The binder covered a mixed surface on an archease domain-containing protein from unclassified Elusimicrobiota: a helical face bearing aromatic and polar side chains, bordered by loops and strand segments rich in charged residues.

Target sequence: MKKFTPIDHTADLGIEVYGKTLNKLFENSACGMFSLITDINKVKNSKTVKIKLDSPDTETLLITWLNELQYYYSVQKMLFNKFSVVIVSRMRACPNSGEAISLESEVSGEKIGRHRIFHDIKAATYHDLRITRTPDGYKTRIIFDV

The starting binder was a helical minibinder of 91 residues: DEDEDEELLELISFLKEIISILEPQLDLIDSDEAKWLKNQIKNFKKMYKRMKESEESGDDDDDERKRRRRNAIYSQAKQLLPLVMKVLENQ

The two are predicted to dock like this:
Amino acid sequence: MKKFTPIDHTADLGIEVYGKTLNKLFENSACGMFSLITDINKVKNSKTVKIKLDSPDTETLLITWLNELQYYYSVQKMLFNKFSVVIVSRMRACPNSGEAISLESEVSGEKIGRHRIFHDIKAATYHDLRITRTPDGYKTRIIFDV
Amino acid sequence: DEDEDEELLELISFLKEIISILEPQLDLIDSDEAKWLKNQIKNFKKMYKRMKESEESGDDDDDERKRRRRNAIYSQAKQLLPLVMKVLENQ
């Protein structure tokens, strides 16, 4: 099962992402985003960042997490090539109690050095974002602002 | 809860208005964090505009999809405002 594939989009850059589980879908989404940014095979794993997030739904969680990673890329000058995600659904005591799903992640990489940057991605966007079930798991389309 | 849905739209509109008032102050800051935040606000404004256009056009055959869209926009606005304040305070 392929992890992700580029999509043909005339105005923006995008990928279609696949995963057997939501955890894998998220991991492959981040892998796809950083593969668009750089040659991910040339990124070392000397530093690890832990990220915890809560969200009302899965699509919001994905985009918030990807934009947190993009913050590290654009502001802290980090590139990542290894992604470990655990997503936990919370039982709601009340229908309007707020955050319903959470993410804990460990992402590894290094400070940008002599890496080649293919695309200076500025954000992951909500455009056309829908996580759908497939016979083999999940898929989504992610459109980036460059 | 229908009362909660209308309160949510009011909160989104209020947060969007506050962010729009504060955003020009970010233009005065030359930093990677301010640049990142302006891009996040740009994305938020696109999603807000699309939400408003979709709800005004009357294409609303799926109330659950509308609720999810509103929740996504509210979550983004709720994240952005504290970040704007933090960046402005560091000046």
């Amino acid at each position: 099962m392929k992890k992700f594939t580029p999509i043909d989009h005339t105005a923006d850059l995008g990928i279609e992402v696949y995963g057997k589980t939501l955890n894998k879908l998220f991991e492959n989404s981040a892998c796809g985003m950083f593969s668009l940014i750089t040659d991910i095979n040339k990124v070392k794993n000397s530093k690890t960042v832990k990220i915890k997030l809560d969200s009302p739904d899965t699509e919001t969680l994905l985009i918030t997490w990807l934009n947190e990673l993009q913050y590290y890329y654009s502001v802290q000058k980090m590139l990542f090539n290894k992604f470990s995600v655990v997503i936990v659904s919370r039982m709601r005591a009340c229908p309007n109690s707020g955050e319903a799903i959470s993410l804990e992640s460990e992402v590894s990489g290094e400070k940008i050095g002599r890496h080649r940057i293919f695309h200076d991605i500025k954000a992951a966007t909500y455009h056309d974002l829908r996580i759908t079930r497939t016979p083999d798991g999940y898929k989504t389309r992610i459109i980036f602002d460059v | 809860d229908e009362d909660e849905d209308e309160e949510l739209l009011e909160l989104i509109s209020f947060l969007k208005e506050i962010i729009s008032i504060l955003e020009p102050q970010l233009d005065l800051i030359d930093s990677d964090e301010a640049k990142w935040l302006k891009n996040q606000i740009k994305n938020f404004k696109k999603m807000y505009k699309r939400m408003k256009e979709s709800e005004e056009s009357g294409d609303d055959d799926d109330d659950e999809r509308k609720r999810r869209r509103r929740n996504a926009i509210y979550s983004q606005a709720k994240q952005l405002l504290p970040l704007v304040m933090k960046v402005l305070e560091n000046q």

All structures and binding outcomes here were computed predictions, not laboratory measurements. Each round made substitutions in the template, meaning the best design so far, and was judged against it.

## Round 1: W36L

Trp36, in the binder's second helix, lay against the target's Gln70, Tyr71 and Val75 and hydrogen-bonded to Gln70. With W36L, the predicted binding outlook was strongly negative. The variant could not be placed reliably on the target. Leucine is hydrophobic, but probably lacked the broad, flat face this patch needed.

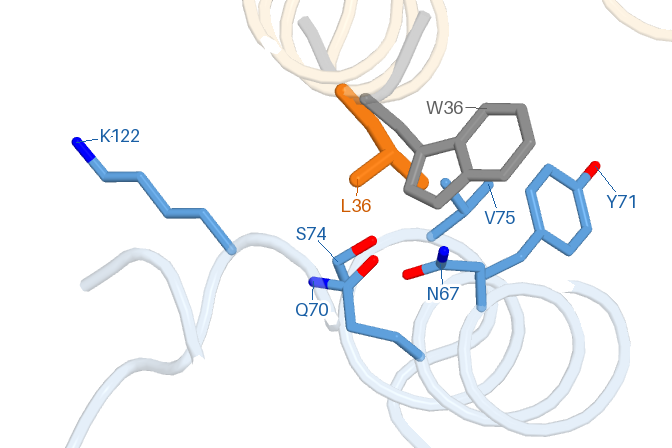
W36L overlaid on the template's pose near target Gln70, Tyr71 and Val75, with the old side chain gray, the new one orange and target residues blue. These views use one predicted model apiece and draw its polar contacts as dashes; the text counts only contacts that most of the models share.

## Round 2: E4I and W36Q

E4I replaced a first-helix glutamate that hydrogen-bonded to target Asn96, while W36Q replaced the same tryptophan. The predicted effect was highly unfavorable, and no dependable pose emerged. Losing the aromatic ring again was a plausible cause, although E4I may have contributed.

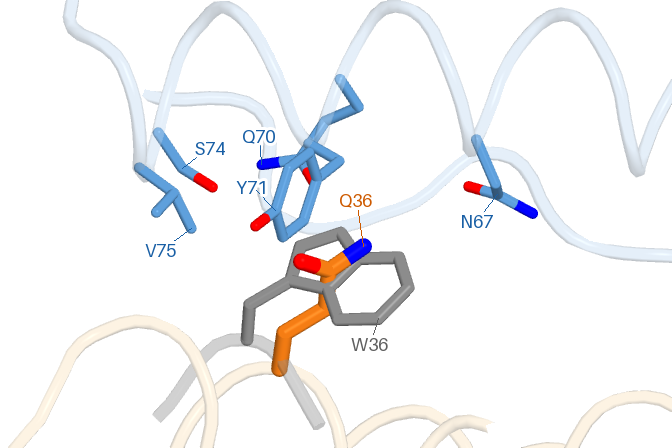
W36Q overlaid on the template's pose near target Gln70, Tyr71 and Val75.

## Round 3: D32P and S75A

The binder's Asp32, in the second helix, touched target Val75 and formed a salt bridge with Lys77; its Ser75, in the third, rested against target Pro56. With D32P and S75A, the binder ended up binding worse in the model. Its placement was uncertain, and this round alone could not separate the substitutions.

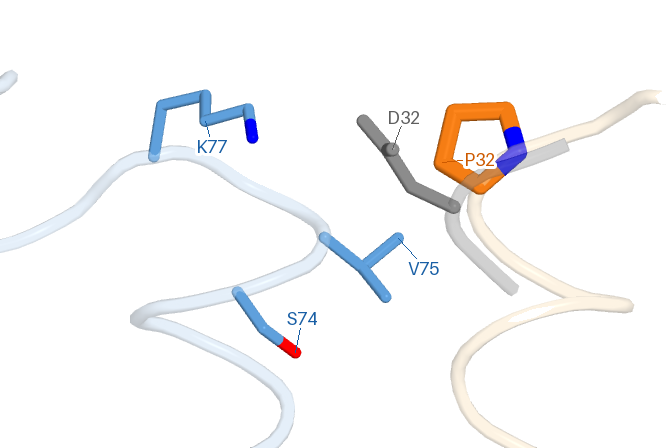
D32P beside target Val75 and Lys77.

## Round 4: D32P

D32P was next made alone, removing the partner of target Lys77. Predicted affinity decreased, again without a trustworthy pose, so S75A was not needed to explain the previous loss. Proline cannot form the salt bridge and may also have strained the helix.

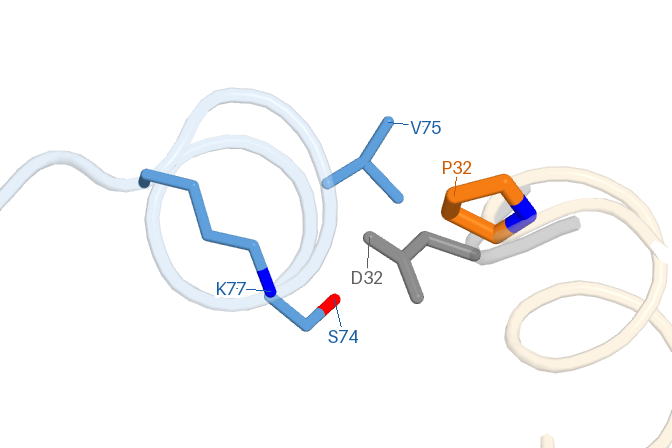
D32P near target Ser74, Val75 and Lys77.

## Round 5: D32K and R50I

D32K reversed the charge facing target Lys77, and R50I replaced a second-helix arginine that touched and hydrogen-bonded to target His127. Predicted binding strength was lower than the template's, and the pose was unresolved. Both replacements of Asp32 removed its negative charge, a possible common cause, though R50I was not tested alone.

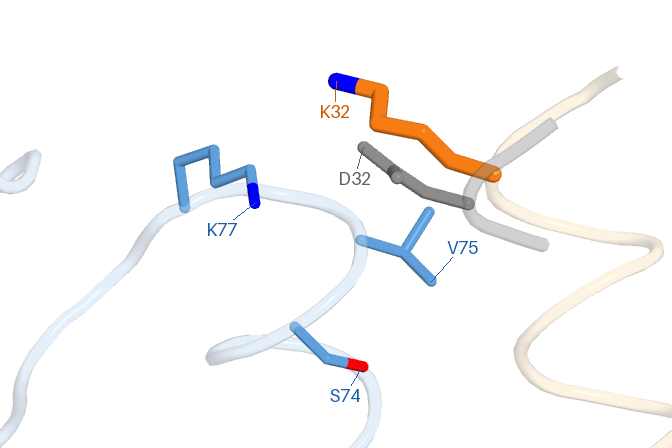
D32K beside target Val75 and Lys77.

## Round 6: Q76N

Q76N shortened a third-helix glutamine that only grazed target Tyr126. The predicted outlook was neutral, and the starting design remained the template. Asparagine kept the same faint contact, suggesting that little depended on this side chain's length.

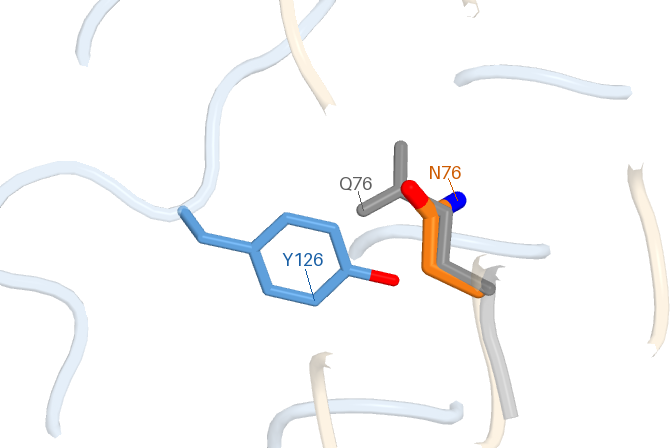
Q76N beside target Tyr126.

## Round 7: S75G

S75G removed the binder side chain resting against target Pro56. The computed effect was favorable, and this variant became the template. Gly75 only brushed target Thr60 and Thr64, but elsewhere the binder's Glu33 gained a hydrogen bond to target Tyr71, and its Asn71 met and hydrogen-bonded to target Asp57. The binder's Arg65 also no longer sat near the like-charged target Arg130. Glycine usually costs helix stability, but here it may have let the binder settle more snugly.

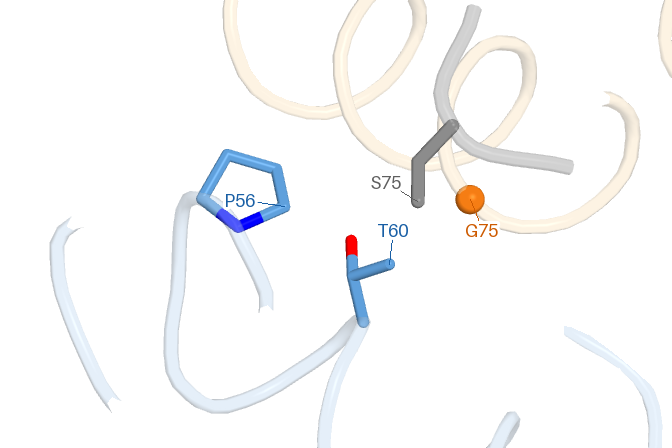
S75G near target Pro56 and Thr60.

## Round 8: W36F and R65E

W36F replaced the tryptophan that covered target Tyr71 and Val75 and hydrogen-bonded to Gln70. R65E changed a third-helix arginine that now had no persistent contact. The binder ended up with better predicted binding, and both substitutions were carried forward.

Phe36 lay against target Gln70, Tyr71 and Val75, while Glu65 formed a salt bridge with target Arg130. The binder's Glu33 reached target Val75, and its Asn39 traded a hydrogen bond with the target's Lys122 backbone for one with Asp145. Either substitution could have supplied the gain, but tryptophan's hydrogen bond appeared dispensable when an aromatic ring remained.

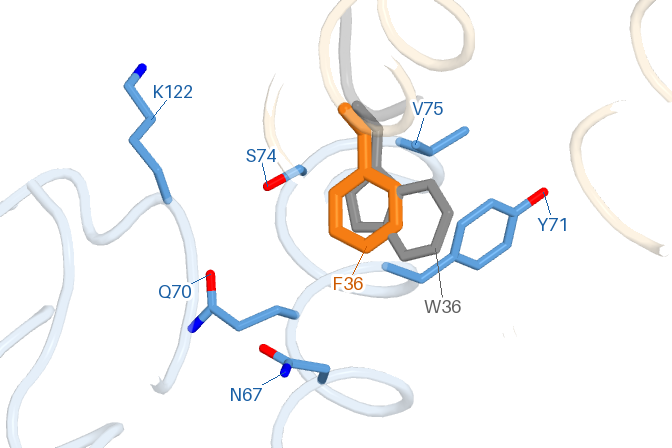
W36F among target Gln70, Tyr71 and Val75.

## Round 9: M47L and E53K

Both substitutions lay in the second helix: M47L changed a methionine resting on target Tyr126, and E53K a glutamate with no lasting contact. Predicted affinity increased, and the pair joined the template. Leu47 still met Tyr126, Lys53 found no partner, and the binder's Gln76 lost contact with that tyrosine. The less flexible leucine may have suited the ring, but the contacts did not explain the gain.

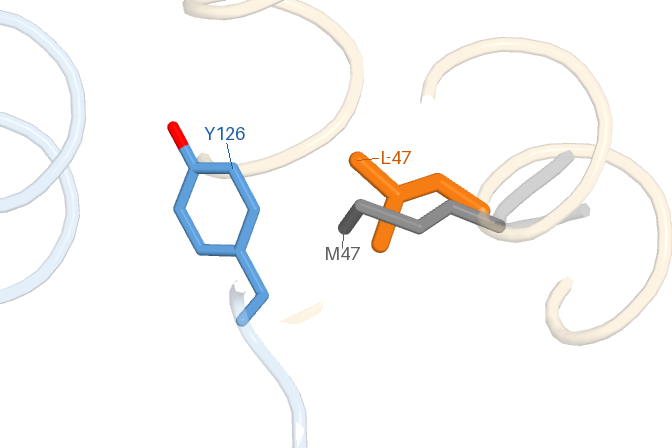
M47L against target Tyr126.

## Round 10: R50D

R50D reversed the charge of a binder residue that by now only skimmed target His127. Predicted binding strength was about level with the template's, so the substitution was not kept. Asp50 made no consistent contact, although the binder's Asn39, Gln40 and Asn43 gained contacts with target Lys122, Asn67 and the Ala124 backbone, respectively. Position 50 seemed peripheral in this template.

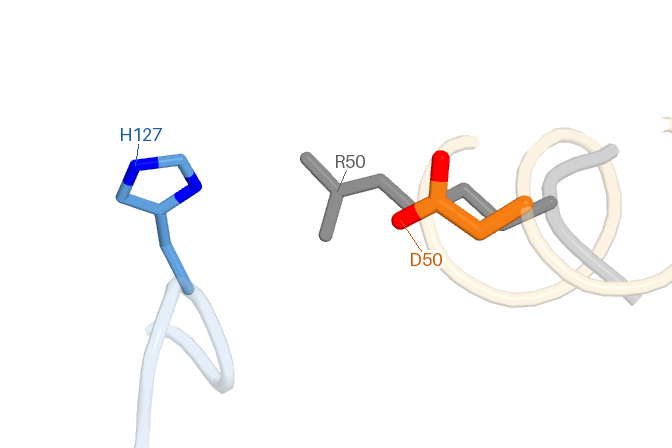
R50D near target His127.

## Round 11: G75A and L83R

G75A added a methyl group where the binder brushed target Thr60 and Thr64, and L83R replaced a third-helix leucine lying against target Tyr71. The predicted outlook was neutral, leaving the template unchanged.

Arg83 kept the tyrosine contact and added a salt bridge to target Glu68, and the binder's Asn43 hydrogen-bonded to target Asp145. Ala75 made only light contacts. Meanwhile, the binder's Tyr74 lost target Pro56 and Glu99, and its Asn71 no longer nestled against target Asp57. Gains and losses may have canceled.

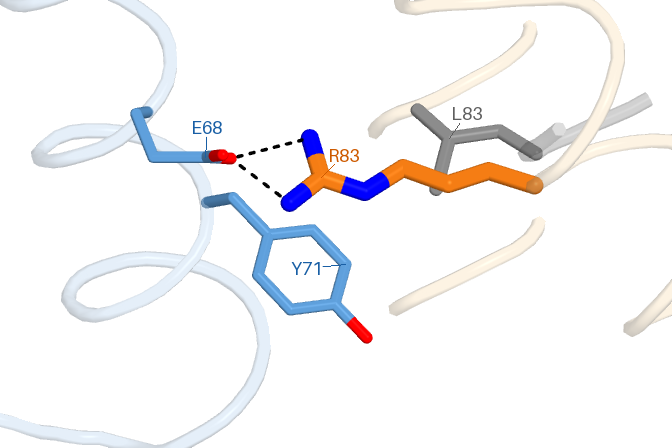
L83R beside target Glu68 and Tyr71.

## Round 12: R50D and G75A

This round combined R50D, at the fringe near target His127, with G75A, near target Thr60 and Thr64. The computed effect was unfavorable. Asp50 had no partner and Ala75 just grazed Thr60. Despite gains at the binder's Asn39 and Gln40, its Asn71 and Tyr74 suffered the same losses as in the previous round. Since R50D alone had been neutral, alanine was the likelier culprit, perhaps holding the third helix away from the target.

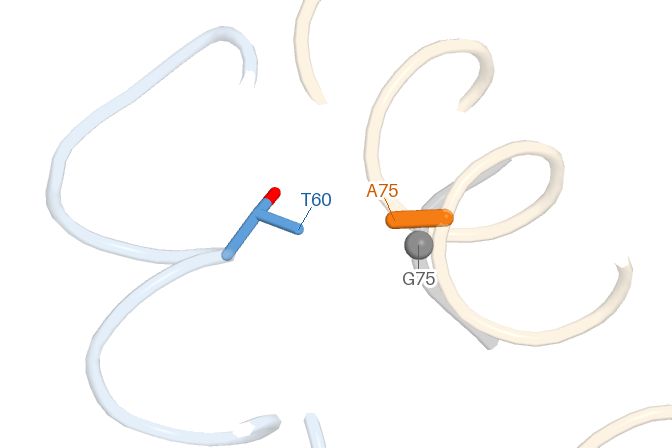
G75A beside target Thr60.

## Round 13: D1Q and A72M

D1Q changed the binder's first residue, in glancing contact with target Asn96, and A72M enlarged a third-helix alanine touching target Tyr126. In the model, the binder ended up binding about as well as before, and neither was kept. Gln1 had no regular contact, Met72 stayed against Tyr126, and the binder's Arg68 gained a salt bridge with target Glu59. Position 72 apparently had room for more bulk, with no evident benefit.

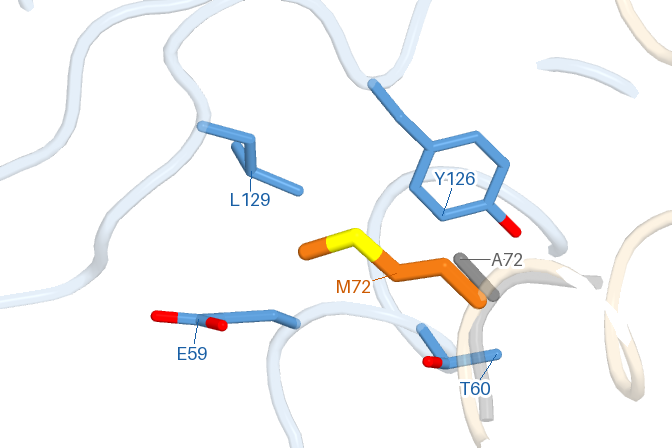
A72M near target Glu59, Thr60, Tyr126 and Leu129.

## Round 14: E64L and R68I

In the third helix, E64L replaced a glutamate with no stable contact, and R68I an arginine lying against target Arg130 despite their like charges. Predicted affinity decreased sharply. Leu64 only skimmed Arg130, and Ile68 made faint contacts with target Asp57, Thr60 and Leu129. Arginines can stack against each other, so that contact may have been useful, or hydrophobic residues may have suited this charged edge poorly.

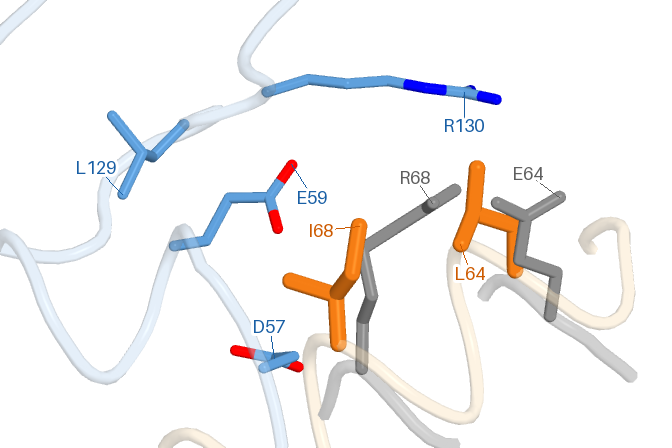
R68I and E64L near target Asp57, Glu59, Leu129 and Arg130.

## Round 15: E6K

E6K reversed a first-helix charge that made no sustained contact with the target. Predicted binding strength was level with that of the template, which stayed in place. Lys6 also found no partner, as expected for a position away from the interface.

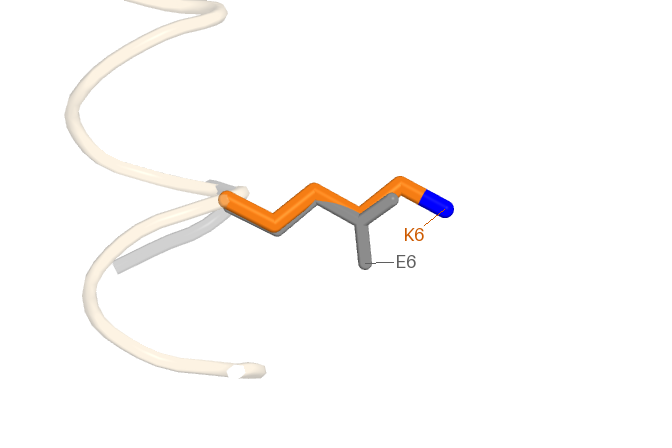
E6K, with no target residue close enough to be drawn.

## Round 16: G75M and K78E

G75M put a long side chain beside target Thr60 and Thr64, while K78E reversed a third-helix lysine paired with target Glu99. The predicted outlook was negative. Met75 pressed against target Ser55, Thr60 and Thr64, but Glu78 lost the salt bridge. Although the binder's Asn39 and Gln40 gained contacts, its Asn71 lost target Asp57 and its Tyr74 lost target Pro56. Both crowding and charge reversal could have contributed.

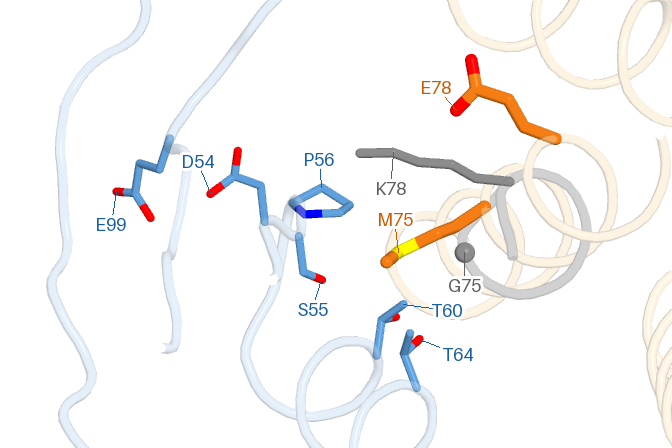
G75M and K78E near target Ser55, Pro56, Thr60, Thr64 and Glu99.

## Round 17: F36M and E64Q

F36M replaced the ring covering target Gln70, Tyr71 and Val75, and E64Q neutralized a binder glutamate with no lasting contact. The computed effect was strongly unfavorable. Met36 retained only Tyr71, Gln64 had no partner, and the binder's Glu33 lost its hydrogen bond to that tyrosine. The missing ring was the likelier cause, although Glu64 had also been replaced in round 14's large drop.

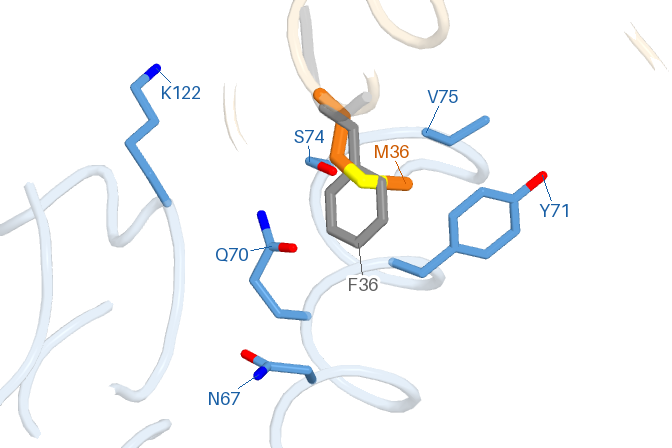
F36M among target Gln70, Tyr71 and Val75.

## Round 18: F36R and K86L

F36R put a charge in place of the same ring, and K86L replaced a third-helix lysine that brushed target Tyr71. The binder ended up binding far worse in the prediction, with no reliable pose. K86L was not isolated, but the result matched every other variant lacking an aromatic residue at position 36.

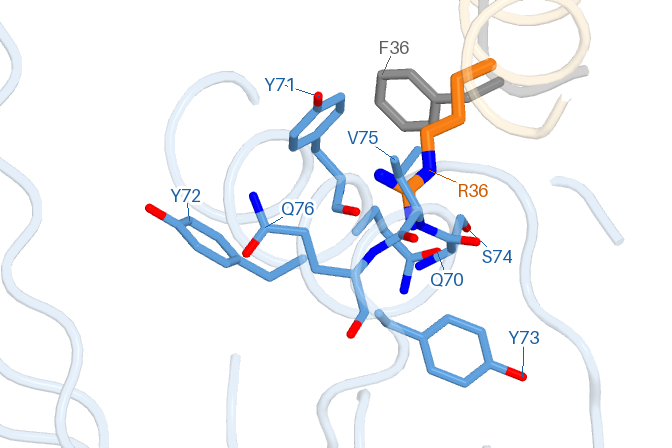
F36R overlaid on the template's pose near target Gln70, Tyr71 and Val75.

## What the predictions favored

The best design came from round 9 and carried W36F, M47L, E53K, R65E and S75G. Its predicted binding was far better than the starting design's, and its interface was modelled with confidence.

Final sequence: DEDEDEELLELISFLKEIISILEPQLDLIDSDEAKFLKNQIKNFKKLYKRMKKSEESGDDDDDEEKRRRRNAIYGQAKQLLPLVMKVLENQ

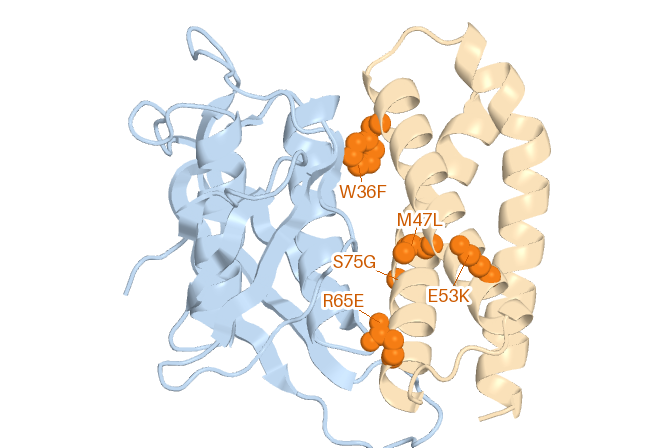
The final complex, with the target pale blue, the binder pale orange and the side chains that differ from the start as orange spheres.

The predictions most consistently favored an aromatic ring at binder position 36, over target Gln70, Tyr71 and Val75. They also favored glycine at binder position 75, which seemed to let the neighboring Asn71 and Tyr74 engage target Pro56, Asp57 and Glu99. The binder's Leu47 and Ala72 supplied hydrophobic contact with target Tyr126, and its Leu83 with target Tyr71.

Around these, the favored design matched charges: binder Asp32 with target Lys77, Lys42 with Asp145, and Lys78 with Glu99. Binder Glu33, Asn39 and Gln79 added hydrogen bonds to target Tyr71, Asp145 and Glu68, respectively. Several of these positions were never varied, and the salt bridge from binder Glu65 was not evident in the final model.

The changes to avoid, by these predictions, were a nonaromatic residue at binder position 36, loss of the acid at 32 and added bulk at 75. With less certainty, since they were changed only in pairs, the predictions also favored keeping the binder's Glu64, Arg68 and Lys78.